The target is DUF3795 domain-containing protein, a bacterial protein.

Target sequence: MDTGWLAACGLDCGPCEIRLAPADEVAARVVVDWFRSQGWLAEGEGMAQVLDRKMYCTGCLGSRETHWSADCWILTCCVDQRGHDNCAQCERFPCPRLVDWARQNEGYGAALARLQRLHAGSGMPPA

Starting binder sequence: SEEERRKERLEKLGKALAKSAKKNTAPEYGDIKKLSPEERVKHFREFAHKAMDEFHAIMAKMQQ

The predicted pose of the binder on its target:
Amino acid sequence: MDTGWLAACGLDCGPCEIRLAPADEVAARVVVDWFRSQGWLAEGEGMAQVLDRKMYCTGCLGSRETHWSADCWILTCCVDQRGHDNCAQCERFPCPRLVDWARQNEGYGAALARLQRLHAGSGMPPA
Amino acid sequence: SEEERRKERLEKLGKALAKSAKKNTAPEYGDIKKLSPEERVKHFREFAHKAMDEFHAIMAKMQQ
């Protein structure tokens, strides 16, 4: 599996509109419309303002200036403190805090399952 | 086609996000439309993680 756009938490960010918006016109329209509906962009504002204000994402291995949730506890622990690309590379995987986080919704559960498959295939010793 | 299916999926996502936007209003800021551009970015930074959880839940469901 190519891990190029895998988030620290196991989400697949390949199709994420917030990541795609700078280079994809359809994704950009979705993001701009959403930001306008939230009030973060005015009616006459668009993708130029999104880029200027850094309201897009370059992934968990990219800059914190261009991360949707730069203060994410998973990102901080996994990437910033432990130096891993994702939690499947951690010797404590799957830690109880991550497991509890993944129970919030089905999408986060799928992210954890993706990391579990990566961990099993890595040859890393069980915790 | 793959492109047509992707475009339709993205448009459906945009409509779902617009519907959910009313639930993410932060009462302590009042009318966000009255904020300056700088204040709107500050609001974005403070509340993006709540919107991100909802965005990812919608996106993940639509990918299934």
């Amino acid at each position: 599996m190519d891990t190029g756009w895998l988030a620290a938490c196991g989400l697949d960010c390949g199709p994420c509109e917030i990541r795609l918006a700078p280079a994809d016109e359809v994704a950009a329209r979705v993001v701009v419309d959403w930001f306008r509906s939230q009030g973060w962009l005015a009616e006459g504002e668009g993708m130029a303002q999104v880029l200027d204000r850094k309201m897009y994402c370059t992934g968990c291995l990219g800059s914190r200036e261009t991360h949707w949730s730069a203060d994410c506890w998973i990102l901080t622990c996994c990437v910033d403190q432990r130096g891993h690309d994702n939690c499947a590379q951690c010797e404590r995987f799957p830690c109880p805090r991550l497991v509890d986080w993944a129970r919030q919704n089905e999408g986060y559960g799928a992210a954890l399952a993706r990391l579990q498959r990566l961990h099993a295939g890595s040859g890393m010793p069980p915790a | 086609s793959e492109e047509e299916r992707r475009k339709e999926r993205l448009e459906k996502l945009g409509k779902a996000l617009a519907k959910s936007a009313k639930k993410n209003t932060a009462p302590e800021y009042g009318d966000i439309k009255k904020l300056s551009p700088e204040e709107r970015v500050k609001h974005f930074r403070e509340f993006a993680h709540k919107a991100m959880d909802e965005f990812h839940a919608i996106m993940a469901k639509m990918q299934q």

Plausible as they may be, the structures and binding effects described here are all computed predictions, not measurements.

The first variant carried two mutations, Leu13Trp in the binder's first helix and Val41Asn in its third. Measured against the baseline, meaning the best design so far and here the starting design, it was predicted to bind about equally well, so the baseline stayed. Leu13 had packed against the target's Glu17, whereas Trp13 lay against the target's Ile18. Val41 had packed on target Arg53, but Asn41 only grazed Arg53 and Met55. The whole pose shifted: binder Phe55 gained contact with target Trp68, while binder Arg40 lost its packing on target Trp40 and Ala42. Such gains and losses may roughly have offset each other.

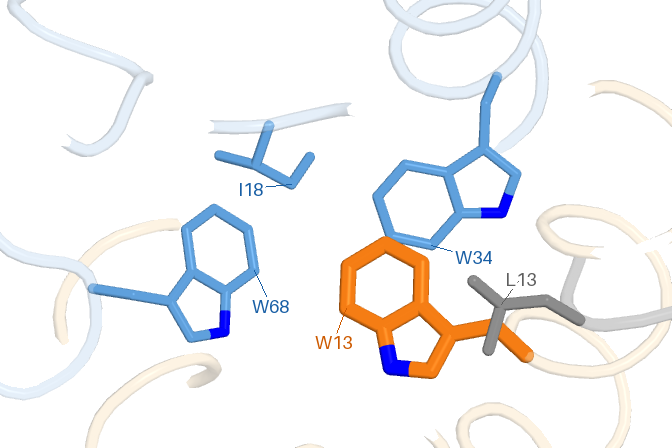
Close-up of Leu13Trp, with the old side chain gray, the new one orange and target residues Ile18, Trp34 and Trp68 blue; the old binder is laid onto the new pose. Only one of the repeated predictions is pictured each time, with dashes for its possible hydrogen bonds; the text goes by what most predictions agree on, which may be fewer bonds.

The next variant made a single mutation, Ala48Trp, in the third helix. It came out level with the baseline in the prediction, and the baseline was kept. Ala48 had packed on target Trp68 and reached it with a backbone hydrogen bond. Trp48 touched far more of the target: Ile18, Trp34, Phe35, Trp40 and Trp68, with its side chain also hydrogen-bonding to the backbone of Trp68. Elsewhere, binder Arg45 lost its hydrogen bond to the backbone of target Arg53, and binder Asp53 lost its packing on target Tyr108. The added bulk probably cost about as much as its new contacts brought.

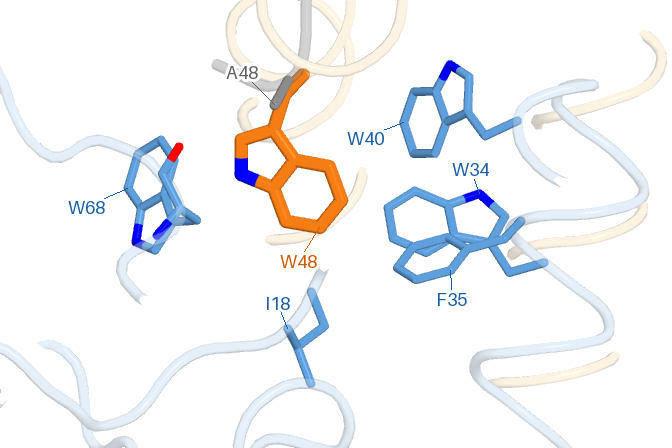
Close-up of Ala48Trp, with target residues Ile18, Trp34, Phe35, Trp40 and Trp68.

His49Arg and His56Phe, both in the third helix, were then tried together. The pair was computed to be neutral, leaving the baseline unchanged. His49 had only brushed target Ser69, and Arg49 made no lasting contact with the target. At position 56, both the histidine and the phenylalanine packed on target Leu11, perhaps because either ring offers a flat surface to that leucine. Around them, binder His43 began to pack on target Trp40, but Ala48 lost its backbone hydrogen bond to target Trp68 and Met52 lost its contact with target Ile18.

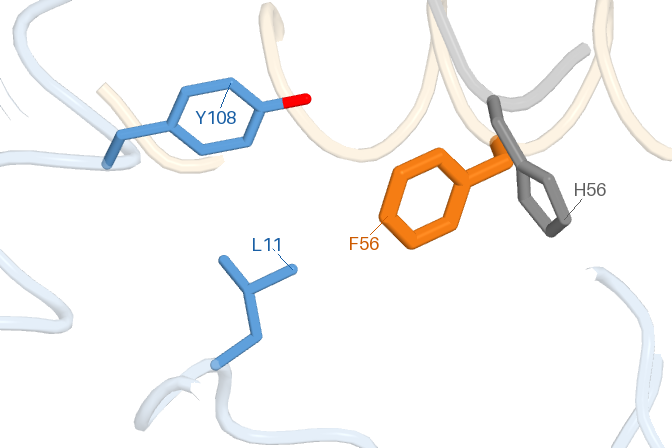
Close-up of His56Phe, with target residues Leu11 and Tyr108; the old binder is laid onto the new pose.

Two arginines of the third helix were replaced in the variant that followed, through Arg40Leu and Arg45Ala. It was predicted to impair binding, and the baseline carried on. Arg40 had packed on target Trp40 and Ala42, and Arg45 had hydrogen-bonded to the backbone of target Arg53 and Lys54. The model placed the variant without confidence, so its new contacts could not be read. Both mutations removed a positive charge, and Arg45Ala also removed a side chain able to make those hydrogen bonds. That may have hurt, though the pair could not show which change mattered more.

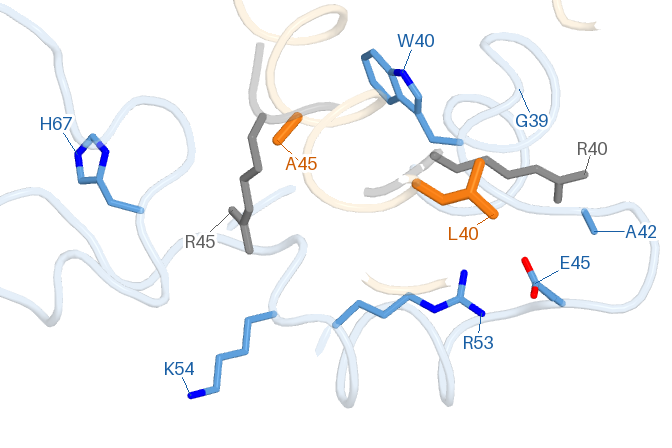
Close-up of Arg40Leu and Arg45Ala, with target residues Gly39, Trp40, Ala42, Glu45, Arg53, Lys54 and His67; the variant is laid onto the earlier design's pose.

Met52Pro came next, alone, in the third helix. The variant fell behind the baseline in the prediction and was set aside. Met52 had packed on target Ile18 and Trp68, a hydrophobic side chain against hydrophobic neighbors. For the proline, the model gave no placement that could be trusted. The likely reason lies in the binder itself: proline lacks the backbone hydrogen that a helix normally uses for its internal bonding, so it tends to disrupt a helix, and this helix carried much of the interface.

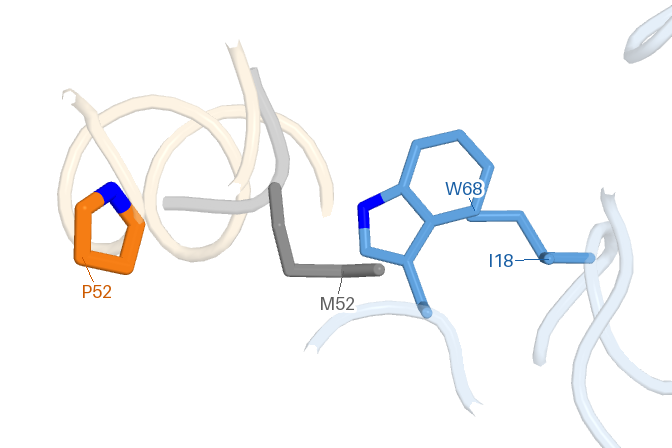
Close-up of Met52Pro, with target residues Ile18 and Trp68; the variant is laid onto the earlier design's pose.

Another variant joined Gly14Ile in the first helix to Arg40Tyr in the third. It was computed to be unfavorable, and the baseline remained in place. Gly14 had come only lightly against target Val30, while Arg40 had packed on target Trp40 and Ala42. No reliable pose emerged for the variant. Isoleucine is much bulkier than glycine, and tyrosine lacks arginine's charge, so either change could have contributed; tested together, they could not be told apart.

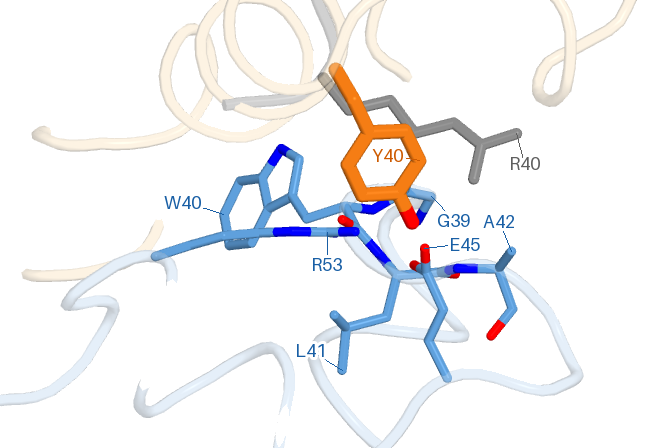
Close-up of Arg40Tyr, with target residues Gly39, Trp40, Leu41, Ala42, Glu45 and Arg53; the variant is laid onto the earlier design's pose.

Near the end of the third helix, Ala57Gly and Ala60Leu were tested as a pair. Predicted binding was about the same, so the baseline did not change. Position 57 had no lasting contact with the target before or after. Ala60 had only skimmed target Gly107, and the larger Leu60 packed on it. Binder Met52 also gained packing on target Trp34, but Arg40 lost contact with target Ala42, Ala48 lost its backbone hydrogen bond to target Trp68, and Phe55 came away from target Cys16. One more hydrophobic contact at the helix's end apparently counted for little.

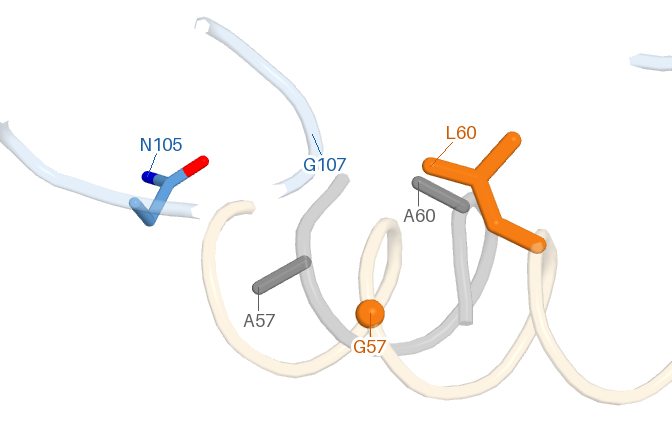
Close-up of Ala60Leu and Ala57Gly, with target residues Asn105 and Gly107.

Phe55Tyr, a single mutation in the third helix, followed. It was predicted to improve binding, and the variant became the new baseline. Phe55 had packed on target Cys16, Glu17, Ile18 and Trp34. Tyr55 still packed on Cys16 and Trp34, added Trp68, and hydrogen-bonded with both the side chain and the backbone of Glu17. Tyrosine keeps phenylalanine's ring and adds a hydroxyl group, which probably suited a spot where a polar, charged residue sits among hydrophobic ones. Binder Arg40 also gained a hydrogen bond to the backbone of target Gly39 and packing on target Leu41, while Met52 lost target Ile18.

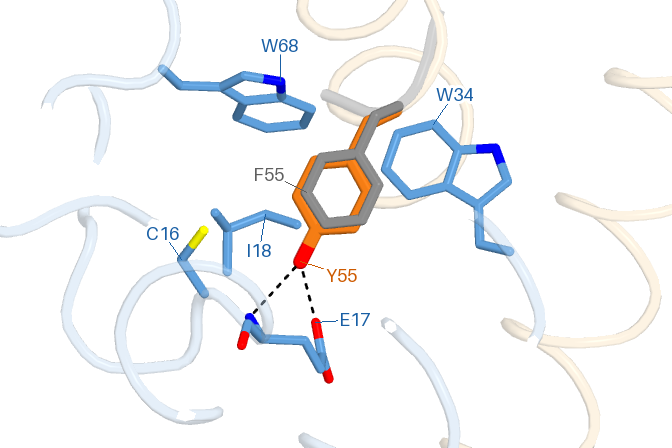
Close-up of Phe55Tyr, with target residues Cys16, Glu17, Ile18, Trp34 and Trp68.

The new tyrosine was itself replaced in a variant combining Arg9Asn, in the first helix, with Tyr55Ile. This was predicted to impair binding severely, and the baseline held. In the baseline, Arg9 formed a salt bridge with target Glu17, the same residue that Tyr55 hydrogen-bonded. Asparagine carries no charge, and isoleucine has neither a ring nor a hydroxyl, so the variant probably gave up much of its hold on Glu17. The model offered no dependable pose to confirm this, and the two losses could not be separated.

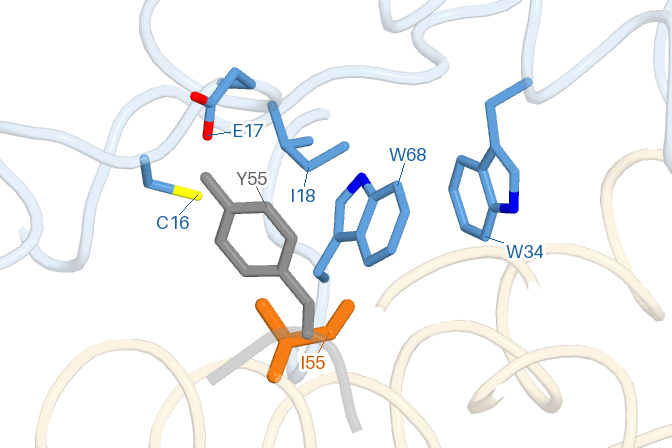
Close-up of Tyr55Ile, with target residues Cys16, Glu17, Ile18, Trp34 and Trp68.

Ile32Leu, in the short second helix, was combined with His43Phe in the third. The variant came out behind the baseline, which was retained. Ile32 had packed on target Gly39; Leu32 made only slight contact with Gly39 and Gln38. His43 had both packed on and hydrogen-bonded to target Trp40, and Phe43 kept the packing alone. Phenylalanine's side chain cannot hydrogen-bond as histidine's can, which may explain part of the predicted loss, even though binder Ala48 gained packing on target Trp40.

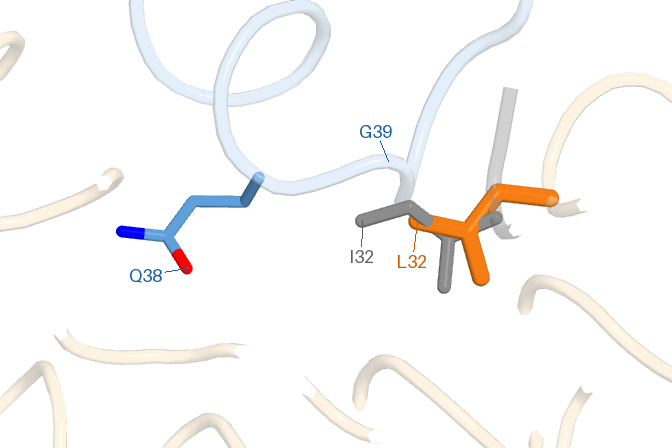
Close-up of Ile32Leu, with target residues Gln38 and Gly39.

Position 32 was then changed by itself, with Ile32Met. Predicted binding held steady, and so did the baseline. Met32 packed on target Gly39 just as Ile32 had, and the only notable loss was binder Arg40's packing on target Leu41. One flexible hydrophobic side chain had replaced another of similar size, which probably explains why so little changed.

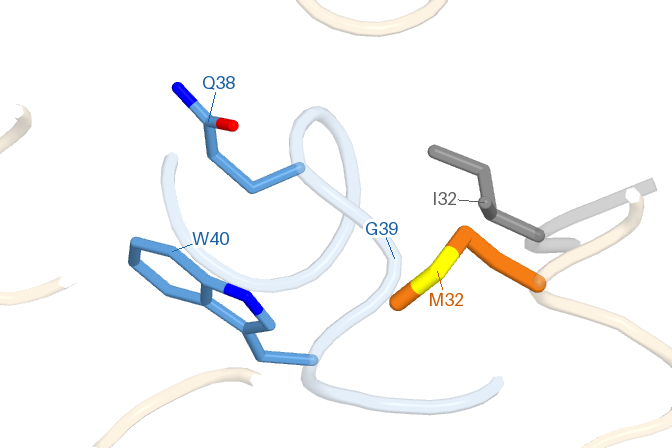
Close-up of Ile32Met, with target residues Gln38, Gly39 and Trp40.

Leu17Val in the first helix and Phe44Ile in the third made up the next variant. It was computed to be far less favorable than the baseline, which stayed as it was. Leu17 had packed on target Trp34, and Phe44 had sat among target Phe35, Trp40, Met55 and Trp68. Both replacements were hydrophobic but smaller, and isoleucine has no aromatic ring to set against those residues. Lost packing is therefore a reasonable inference, but the variant had no confident pose, and the two mutations could not be weighed separately.

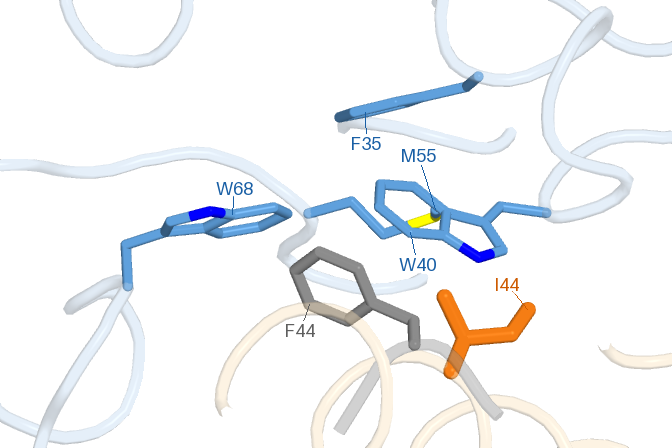
Close-up of Phe44Ile, with target residues Phe35, Trp40, Met55 and Trp68.

Two neighbors in the third helix changed together through Met52His and Asp53Asn. The variant came out ahead in the prediction and became the baseline. Met52 had packed on target Trp68 and Ser69; His52 kept Trp68 and both packed on and hydrogen-bonded to target Tyr108. Asp53 had packed on and hydrogen-bonded to Tyr108. Asn53 still packed there, its side chain hydrogen-bonded to target Gln104 and Asn105, and its backbone bonded to Asn105 and Tyr108. The uncharged, polar asparagine probably suited these polar neighbors, though the pair shared the credit.

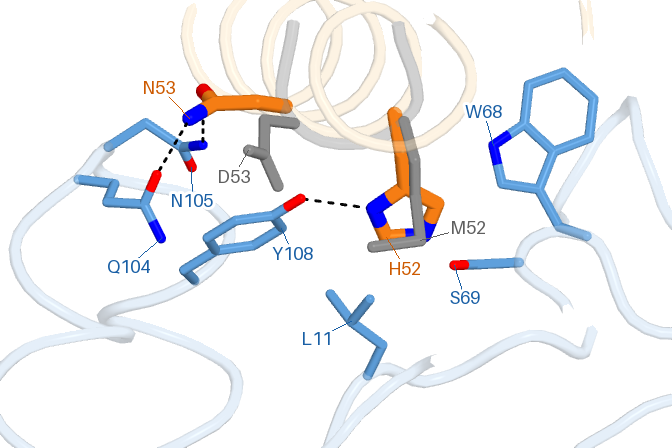
Close-up of Asp53Asn and Met52His, with target residues Leu11, Trp68, Ser69, Gln104, Asn105 and Tyr108.

Arg6Lys, in the first helix, was paired with Ile32Phe in the second. Predicted binding barely differed from the baseline, which stood. Lys6 kept Arg6's salt bridge with target Asp24 and added packing on target Val26. Phe32 held on to target Gly39 and also reached Gln38, which gained a hydrogen bond from binder Asn24 as well. Keeping the positive charge opposite Asp24 likely preserved that contact, but the extra ones brought no predicted benefit, and nothing in the contacts showed why.

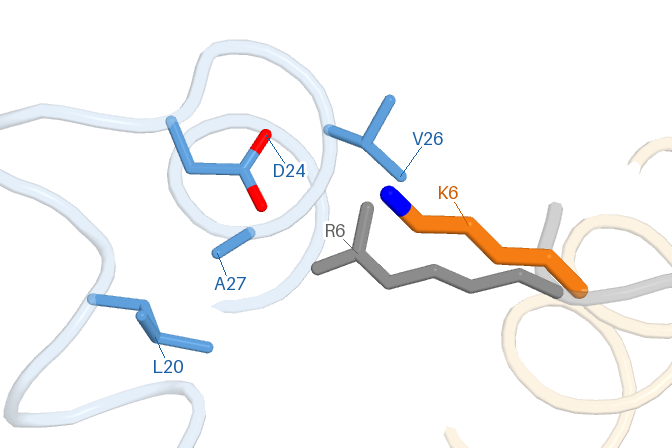
Close-up of Arg6Lys, with target residues Leu20, Asp24, Val26 and Ala27.

Arg40Ile then tested position 40 on its own. It was predicted to impair binding, so the baseline kept its arginine. Arg40 had packed on target Trp40, Leu41 and Ala42 and hydrogen-bonded to the backbone of target Gly39. Ile40 kept only the packing on Trp40. Isoleucine is shorter and cannot hydrogen-bond through its side chain, which plausibly accounts for the loss.

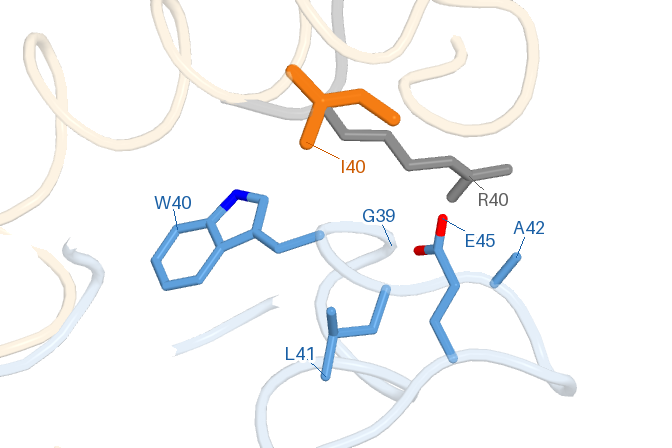
Close-up of Arg40Ile, with target residues Gly39, Trp40, Leu41, Ala42 and Glu45.

Two lysines were introduced next, by Ala18Lys in the first helix and Met59Lys in the third. The variant was predicted to improve binding and was carried forward as the baseline. Ala18 had barely met target Ser37, whereas Lys18 packed on target Asp33. Met59 had just touched target Glu17; Lys59 formed a salt bridge with it and hydrogen-bonded to the backbone of target Pro15. Binder Arg9 lost its own salt bridge with Glu17, so one positive partner took over from another. Placing positive charge near acidic Asp33 and Glu17 probably helped, but the share due to each lysine stayed unknown.

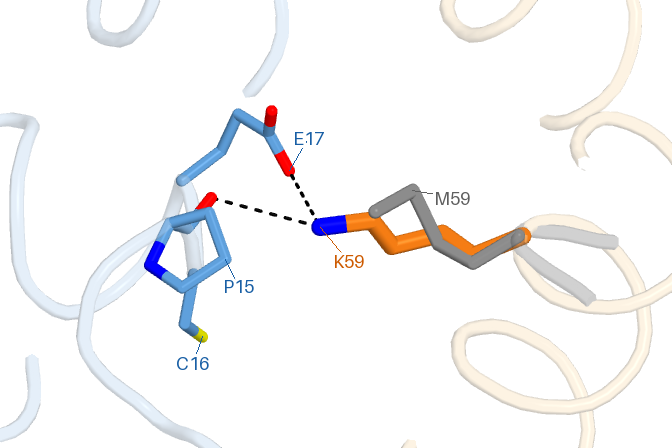
Close-up of Met59Lys, with target residues Pro15, Cys16 and Glu17.

Position 13 in the first helix was revisited with Leu13Tyr alone. Predicted binding dropped sharply, and the baseline was kept. Leu13 had packed on target Glu17 and Val30, and Tyr13 merely touched Glu17. The lost packing fits the result, but size or aromaticity alone does not explain it, because the earlier Leu13Trp, tested with Val41Asn, had been roughly neutral in a shifted pose.

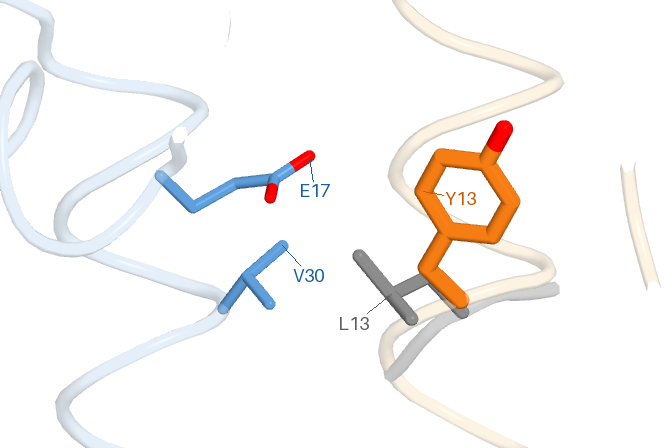
Close-up of Leu13Tyr, with target residues Glu17 and Val30.

Leu17Phe in the first helix was joined by Ala48Val in the third. The variant was computed to be unfavorable, and the baseline was unchanged. Phe17 packed on target Trp34 as Leu17 had, and Val48 kept the backbone hydrogen bond to target Trp68 while adding packing on it. The losses lay nearby: binder Leu10 and Leu13 both lost their packing on target Glu17, and Lys7 lost target Val26. The larger ring at position 17 may have disturbed the first helix's fit, though valine's part could not be excluded.

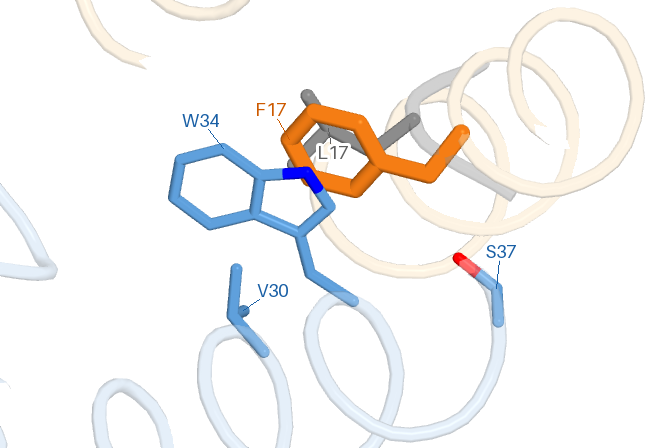
Close-up of Leu17Phe, with target residues Val30, Trp34 and Ser37.

The last variant combined Ser20Gln in the first helix with Phe47Asn in the third. It was predicted to bind better than the baseline and replaced it. Position 20 had no steady contact with the target before or after, and both Phe47 and Asn47 only grazed target Trp40. Binder Ala48 gained packing on target Trp68, while Phe44 lost target Phe35. These small shifts did not explain the predicted gain.

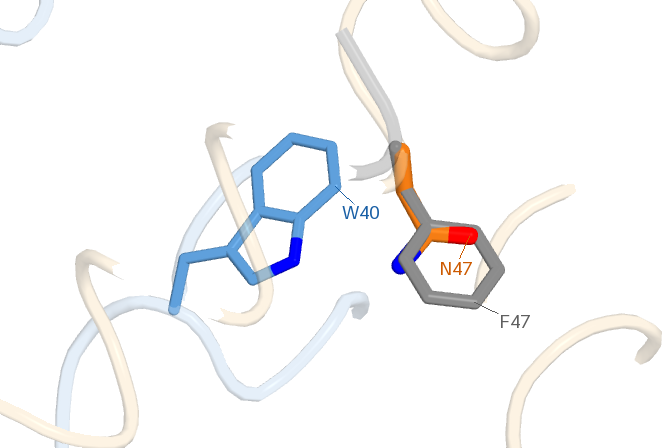
Close-up of Phe47Asn, with target residue Trp40.

That variant was the best design overall, and its predicted binding was far better than that of the starting design. It differed from the start by Ala18Lys, Ser20Gln, Phe47Asn, Met52His, Asp53Asn, Phe55Tyr and Met59Lys.

Final binder sequence: SEEERRKERLEKLGKALKKQAKKNTAPEYGDIKKLSPEERVKHFRENAHKAHNEYHAIKAKMQQ

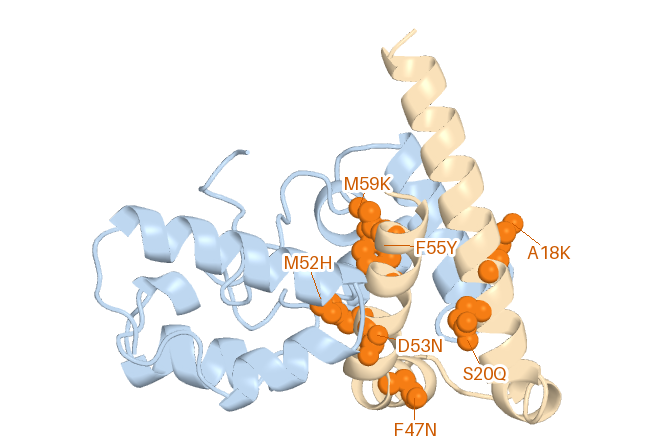
The whole final complex, with the target pale blue, the binder pale orange, and the side chains that differ from the start shown as orange spheres.

Taken together, the predictions favored a binder whose first and third helices carried most of the interface. In the first helix, they favored leucine at positions 10, 13 and 17, packing around target Glu17, Val26, Val30 and Trp34. Position 10 was never tested, and both changes at 17 came with another mutation. A positive charge at position 6 suited target Asp24, as either arginine or lysine.

In the third helix, arginine at position 40 had the firmest support: leucine, tyrosine and isoleucine all fared worse, the last on its own. Tyrosine at 55 was also favored in isolation, offering a ring to hydrophobic neighbors and a hydroxyl near Glu17. Phenylalanine at 44 and histidine at 43 looked valuable beside target Trp40, but each was tested only in company. The same doubt applied to histidine at 52 with asparagine at 53, near target Tyr108 and Asn105, and to lysines at 18 and 59, near Asp33 and Glu17.

Positions 32 and 56 seemed more forgiving of hydrophobic or aromatic changes, though leucine at 32 appeared in a weaker pair. The predictions advised against proline at 52, tyrosine at 13 and a hydrophobic replacement for Arg40. They also gave a broader caution: added bulk or extra contacts, as with tryptophan at 48, did not by themselves bring better predicted binding.